# Side-chain edits in a minibinder against a Streptomyces anti-sigma factor antagonist

The starting design is an 84-residue helical minibinder that sits against its target, an anti-sigma factor antagonist from Streptomyces, mainly through its second and third helices.

Target sequence: MPPPQLNVYRHDRDTRALITLAGEIDLATAPQVSKALAECLPDGIRSIDVDLTAVTFCGASGLNAFLTAFRLVTDAGMTLRLHYPSQTMARVIEITGTGFLLHPVLTGRARSHRVPVAVGGAL

Starting binder sequence: GGLTREELYKILDEQLKDLASRYKKNAPLRRNMEIIRLEVPYMDKENLEIVVAIVRRHLEMIEANGGTAEGLEAAERRARRRRQ

The two are predicted to dock like this:
């Protein structure tokens, strides 16, 4: 049996989950990431912080896992943020336009956005 | 709707190749992009739609700022400082 290429650790404090990843995120290991992030939903977690300090590689399958998790988590009203990517990984995230994973858009737009509301003078 | 998953990942692959070429002085990034592109065909359609749209906008911003990623990054740093 080949040794694991990725270790996933979870530590909860109140409604915050810290997910620590160590190793490589590729086609073989990305499912472990997806599973860990999705499991936070039924557990009453409100915010997920992913520590990438020990991640040595993240391919498109890892980006895919993070994007899917981001959608799932934000649709549930939770937050997801990635922390401490390597310089190269951070640049890949930024140049692929997925920087919202590192610098999520803060909430507070519920009414001020141009959302069509049944009541409203400008409408 | 619109494009198939296969059409999307082929677009993204070409976009990432173009984008990598905009970083003239970062050989580690260019190598990592080549490896990342190998996995692009395995991305889900919904994620491909998102990334294709975002990378297209990013490439457009690079072109508007002299055609290099470094030029765009410098422009963004100036804009952030002005907001303070």
């Amino acid at each position: 049996m080949p040794p694991p290429q990725l270790n996933v650790y979870r530590h909860d404090r109140d409604t915050r989950a810290l997910i620590t990843l160590a190793g490589e995120i590729d086609l073989a290991t990305a499912p472990q990431v997806s599973k860990a992030l999705a499991e936070c939903l039924p557990d009453g977690i409100r915010s997920i912080d992913v520590d990438l300090t020990a991640v040595t590689f993240c391919g498109a399958s890892g980006l895919n896992a993070f994007l899917t998790a981001f959608r799932l988590v934000t649709d549930a009203g939770m937050t997801l943020r990635l922390h401490y990517p390597s310089q190269t990984m951070a640049r890949v995230i930024e140049i692929t336009g997925t920087g919202f994973l590192l610098h999520p858009v803060l909430t507070g737009r519920a009414r001020s956005h141009r959302v069509p509301v049944a009541v409203g003078g400008a409408l | 709707g619109g494009l198939t998953r296969e059409e999307l990942y082929k677009i993204l692959d070409e976009q990432l190749k173009d984008l990598a070429s905009r970083y003239k002085k970062n050989a580690p990034l260019r190598r990592n992009m080549e490896i990342i592109r190998l996995e692009v065909p395995y991305m889900d359609k919904e994620n491909l739609e998102i990334v294709v749209a975002i990378v297209r906008r990013h490439l457009e911003m690079i072109e508007a700022n002299g055609g290099t990623a470094e030029g765009l990054e410098a422009a963004e740093r100036r804009a952030r400082r002005r907001r303070q």

Binder L19, Y23, L29, M33 and H58 gather around target I95. On helix 2, binder I35 and I36 cover target F57, A60 and V92, while binder E39 hydrogen-bonds to the target backbone at L27, A60 and S61. The following loop and the start of helix 3 meet the target helix bearing N64, T68 and R71.

All structures here are models, and every effect on binding is a computed estimate that no experiment has checked. Each mutant is compared with the parent sequence, meaning the best design up to that point.

## V51->T

Predicted binding drops sharply with V51->T. In helix 3, binder V51 only grazes target L67, T96 and T98, yet the mutant cannot be placed on the target with confidence. Threonine swaps a methyl group for a hydroxyl, so the site may need a nonpolar side chain, though there are no reliable new contacts to confirm this.

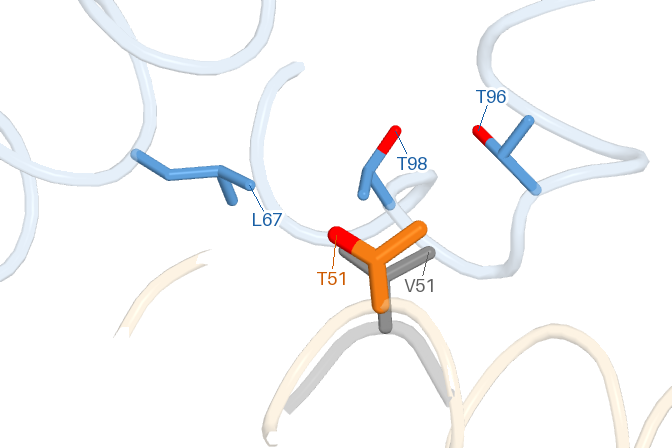
V51->T, with the mutant laid onto the parent's pose, showing the old side chain in gray, the new one in orange and target L67, T96 and T98 in blue. The close-ups each come from a single predicted structure, whose polar contacts are dashed; the description keeps to bonds found in a majority of the models.

## L19->K

Compared with the parent sequence, L19->K is modelled as far worse. Binder L19 in helix 1 rests against target I95, and with lysine there is no dependable model of the complex. A charge is probably poorly tolerated in this hydrophobic cluster.

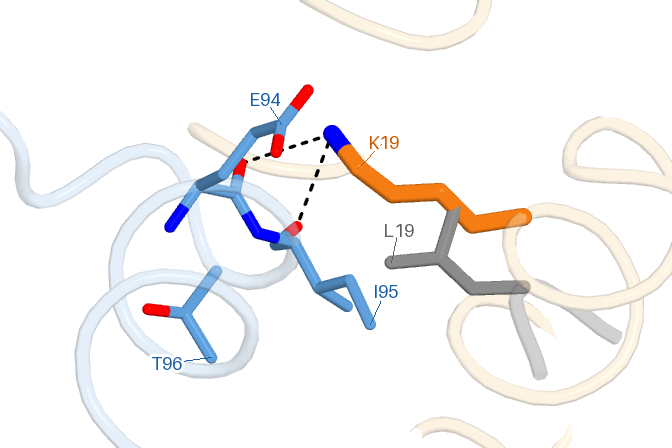
L19->K beside target E94, I95 and T96.

## P28->L

For the binder carrying P28->L, predicted association is on par with the parent sequence. Neither proline nor leucine at this helix 2 position keeps a lasting contact with the target, and P28 stays.

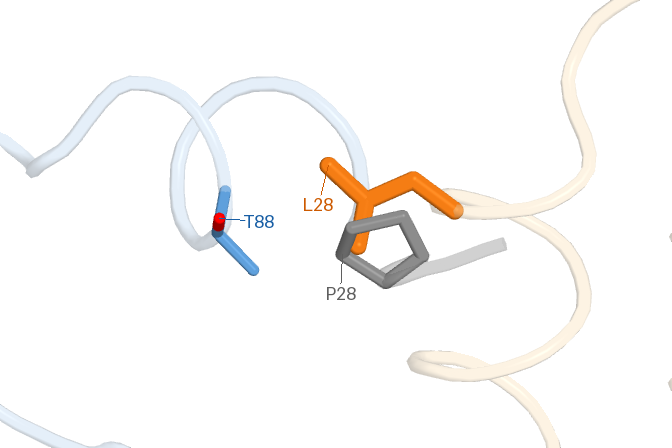
P28->L with target T88.

## I54->Y

I54->Y is predicted to make a better binder. Binder I54 in helix 3 touches target G97, whereas tyrosine lies across target T96 as well. Binder V51 also settles against target T96. The broad ring plausibly covers this helix end more fully, and the edit joins the parent sequence.

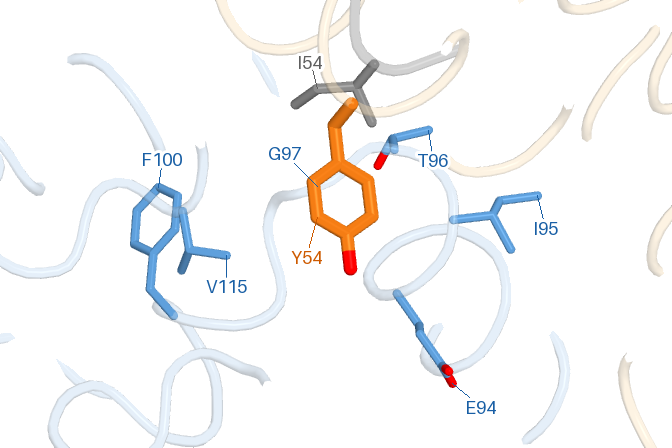
I54->Y among target residues including I95, T96, G97 and F100.

## R56->A

Predicted binding stays put with R56->A. Neither side chain at this helix 3 position engages the target steadily. The salt bridge from binder E46 to target R71 disappears, which suggests that it contributes little. The edit is not kept.

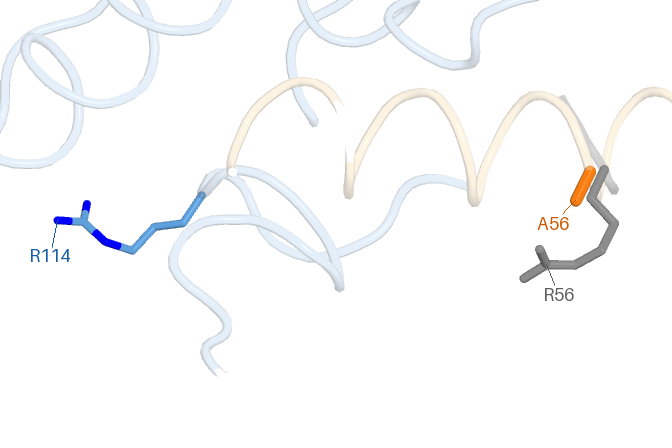
R56->A with target R114.

## R57->V

Set against the parent sequence, R57->V is computed to be much worse. Neither arginine nor valine at this helix 3 position holds a steady target contact, but the binder repositions and its E39 loses touch with target D26. Direct contacts do not explain the result. Arginine may support the binder's own structure, since beta-branched valine is less suited to a helix.

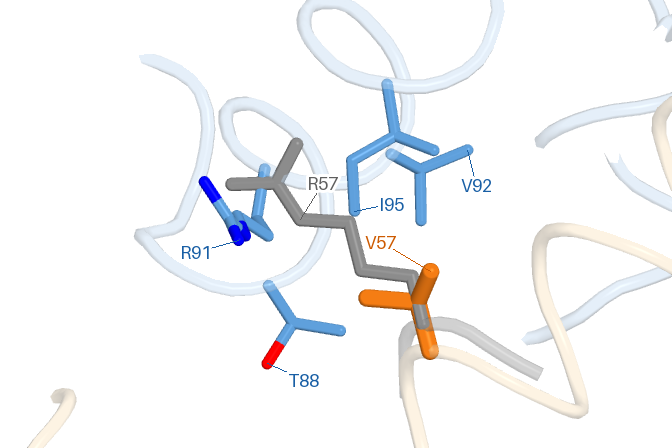
R57->V, with the parent laid onto the new pose, and target T88, R91, V92 and I95.

## N47->L

With N47->L, modelled association is strongly disfavored. Binder N47, early in helix 3, hydrogen-bonds to target N64 (backbone and side chain), T68 and R71, and leans on target L67. Leucine retains only that last contact.

Elsewhere, binder M33 and E39 gain packing against target V92 and S61, while binder N32, I36 and E39 lose it against target T88, V92 and D26, respectively. The likely cost is that leucine offers no hydrogen bonds to a polar patch.

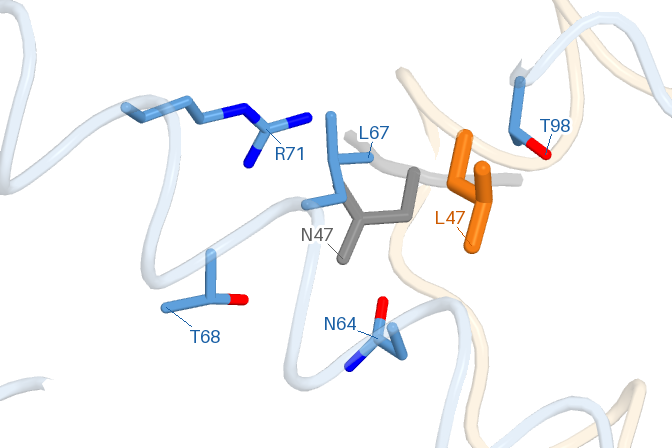
N47->L facing target N64, L67, T68, R71 and T98.

## N47->S

N47->S is expected to leave a much poorer binder. Serine still touches target L67 and hydrogen-bonds to target N64 and R71, but misses target T68 and the N64 backbone. Binder D44 trades its side-chain bond to target N64 for a hydrogen bond to target T68 and a salt bridge with target R71. Polarity alone seems insufficient at position 47, perhaps because serine is too short.

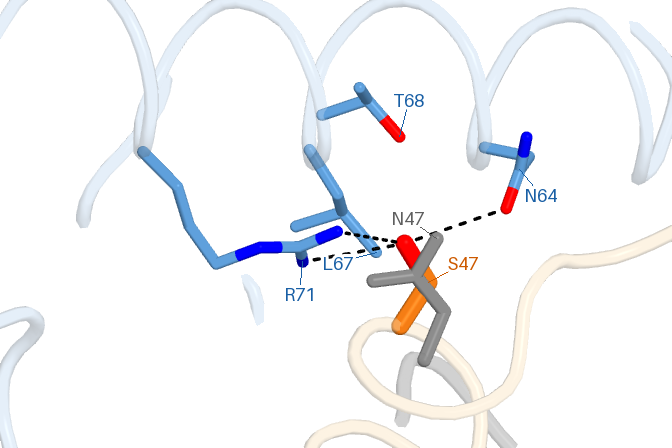
N47->S facing target N64, L67, T68 and R71.

## I35->R

Predicted binding rises greatly with I35->R. Binder I35 in helix 2 lies against target F57, and arginine preserves that contact while adding a salt bridge to target E24. Binder N32 and I36 now also meet target F57, and binder V55 reaches target I95.

Arginine appears to suit both neighbors, since it can lie along an aromatic ring and present its charged tip to a carboxylate. The parent sequence now carries R35 along with Y54.

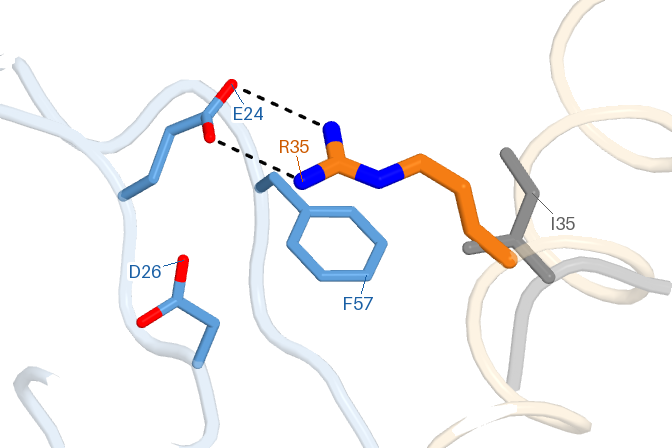
I35->R with target E24, D26 and F57.

## I36->M

Relative to this parent sequence, I36->M is modelled as better. Binder I36 in helix 2 contacts target F57, G59, A60 and V92, and methionine keeps all but F57. No new partner accounts for the gain, although the flexible, unbranched chain may fit more comfortably against the small target residues G59 and A60. M36 is carried forward.

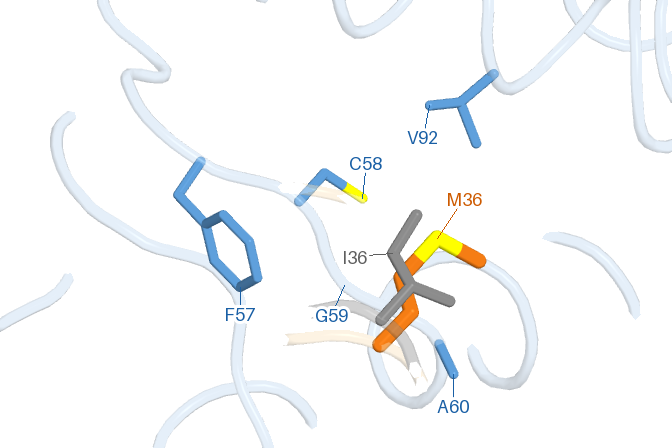
I36->M with target F57, C58, G59, A60 and V92.

## M33->F

The M33->F mutant is predicted to associate about as well as the parent sequence. Binder M33 in helix 2 by now just brushes target I95, while phenylalanine makes fuller contact. Binder P28 and N32 also reach target T88 and V92, respectively. The extra contact brings no clear benefit, so M33 stays.

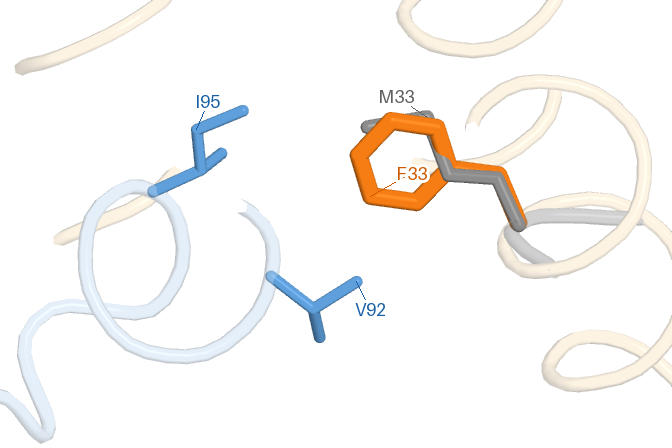
M33->F beside target V92 and I95.

## Y9->A

Y9->A is expected to leave binding essentially unchanged. This helix 1 position has no persistent target contact with either side chain, which probably explains why the ring can be spared. The parent sequence keeps Y9.

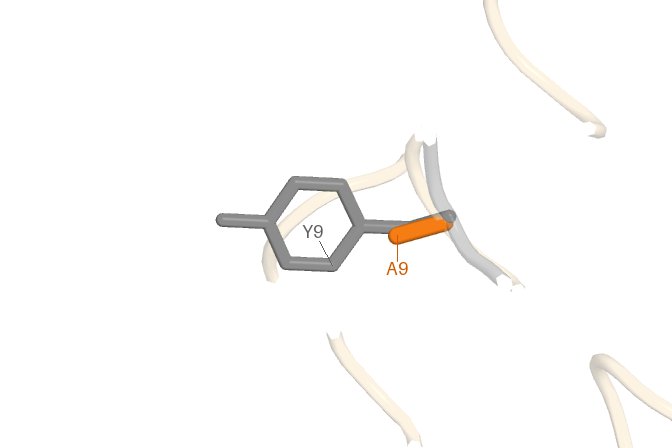
Y9->A, with no target residue near enough to be drawn.

## N47->L, with R35, M36 and Y54 present

Predicted binding goes down when N47->L is made in the current parent sequence. Leucine now nestles against target L63, N64 and L67, but again forfeits asparagine's hydrogen bonds. Binder L19, E39 and M43 also lose packing against target I95, A60 and N64, respectively. Wider nonpolar contact at position 47 apparently cannot repay these losses.

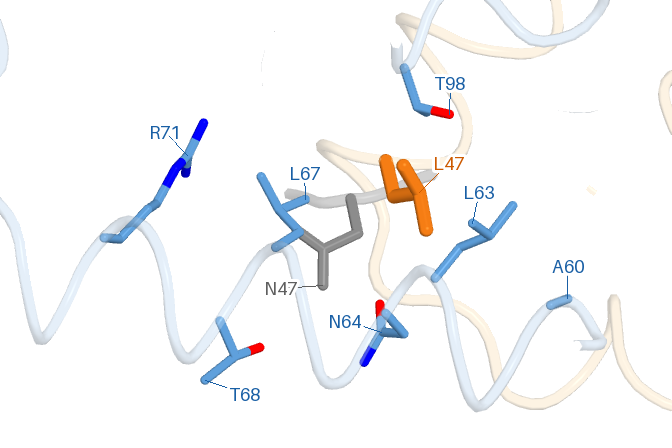
N47->L among target residues including L63, N64, L67, T68 and R71.

## R57->V, with R35, M36 and Y54 present

Against the current parent sequence, R57->V is computed to be far worse. Binder R57 has no regular target partner, whereas valine meets target R91 and V92 as the binder moves into a different placement. Binder E39 gains packing against target L27 and loses it against target G59. Displacement in both backgrounds points to an indirect role for R57, though the cause remains uncertain.

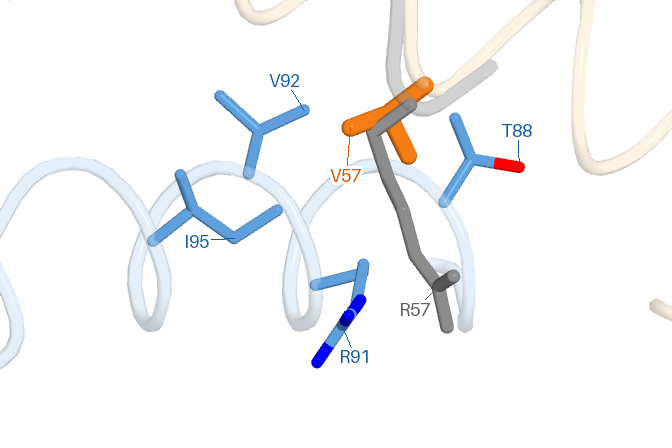
R57->V near target T88, R91, V92 and I95, with the parent superimposed on the new pose.

## D44->H

For the binder carrying D44->H, modelled association roughly matches the parent sequence. This loop residue keeps its backbone hydrogen bond to target N64, while the side-chain bond gives way to histidine resting on target N64 and T68. Binder E39 loses its bond to the side chain of target S61. The changes may offset one another, and D44 is retained.

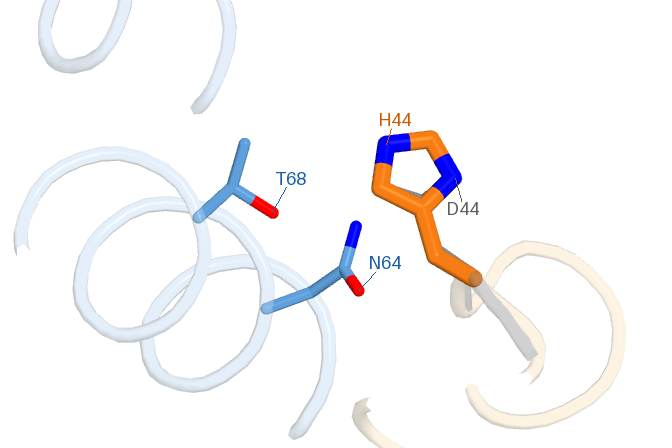
D44->H with target N64 and T68.

## N47->Y

N47->Y is predicted to give an about equally good binder. In place of asparagine's network, tyrosine lies along target N64, L67 and T68 and hydrogen-bonds to the backbone and side chain of T68. Binder L19 and M43 lose contact with target I95 and N64, respectively.

Asparagine and tyrosine both bond to target T68, which leucine and serine do not, so that interaction may be what this position needs. N47 stays.

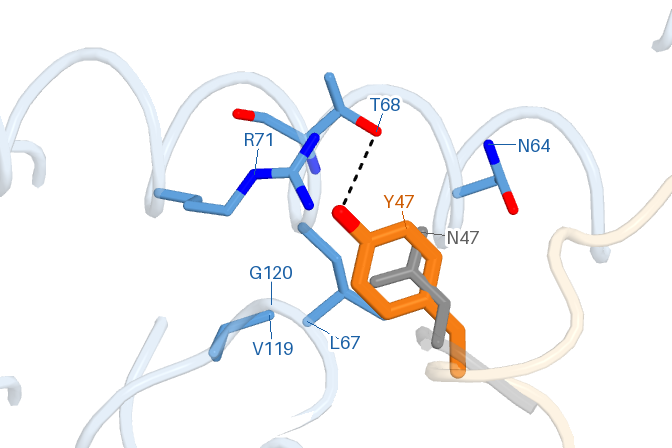
N47->Y among target residues including N64, L67, T68 and R71.

## E46->W

Predicted binding holds level with E46->W. Binder E46 in helix 3 makes only marginal contact with target R71 in this parent sequence, and tryptophan lies against that arginine. The pairing seems to matter little in either form, and the edit is not kept.

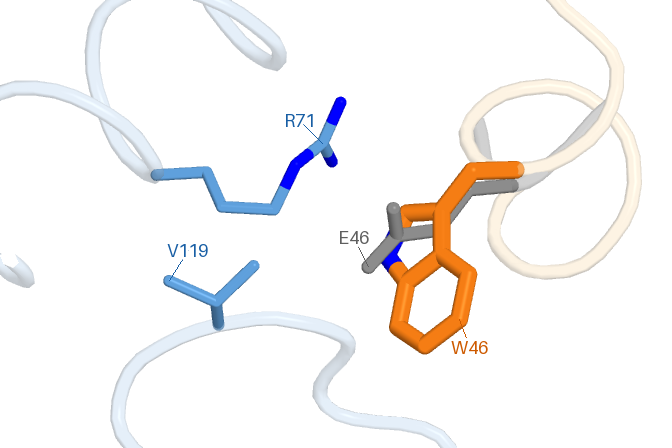
E46->W with target R71 and V119.

## I35->R + I36->M + I54->Y

The best design overall carries I35->R + I36->M + I54->Y. It is predicted to bind far better than the start, and its interface is modelled with confidence. In this complex, target R91 also forms a hydrogen bond with binder Y23 and a salt bridge with binder E76.

Final binder sequence: GGLTREELYKILDEQLKDLASRYKKNAPLRRNMERMRLEVPYMDKENLEIVVAYVRRHLEMIEANGGTAEGLEAAERRARRRRQ

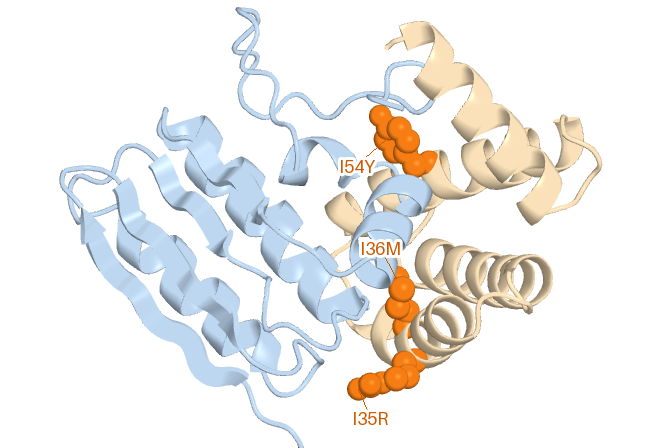
The whole final complex, with the target in pale blue, the binder in pale orange and the edited side chains R35, M36 and Y54 as orange spheres.

## What this target wants from a binder

The predictions favor arginine at binder position 35 to span target F57 and E24, methionine at 36 against target G59, A60 and V92, and tyrosine at 54 over target T96 and G97. They also favor nonpolar side chains at binder positions 19 and 51, near target I95 and T96. Binder position 47 does best with a residue that can hydrogen-bond to target T68, such as asparagine or tyrosine. Binder E39 appears to anchor the target backbone, although no mutant tests it directly.

The models argue against lysine at binder position 19, threonine at 51, leucine or serine at 47, and valine at 57, even though R57 makes no lasting target contact. Larger rings at binder positions 33, 44 and 46 add packing without a predicted gain.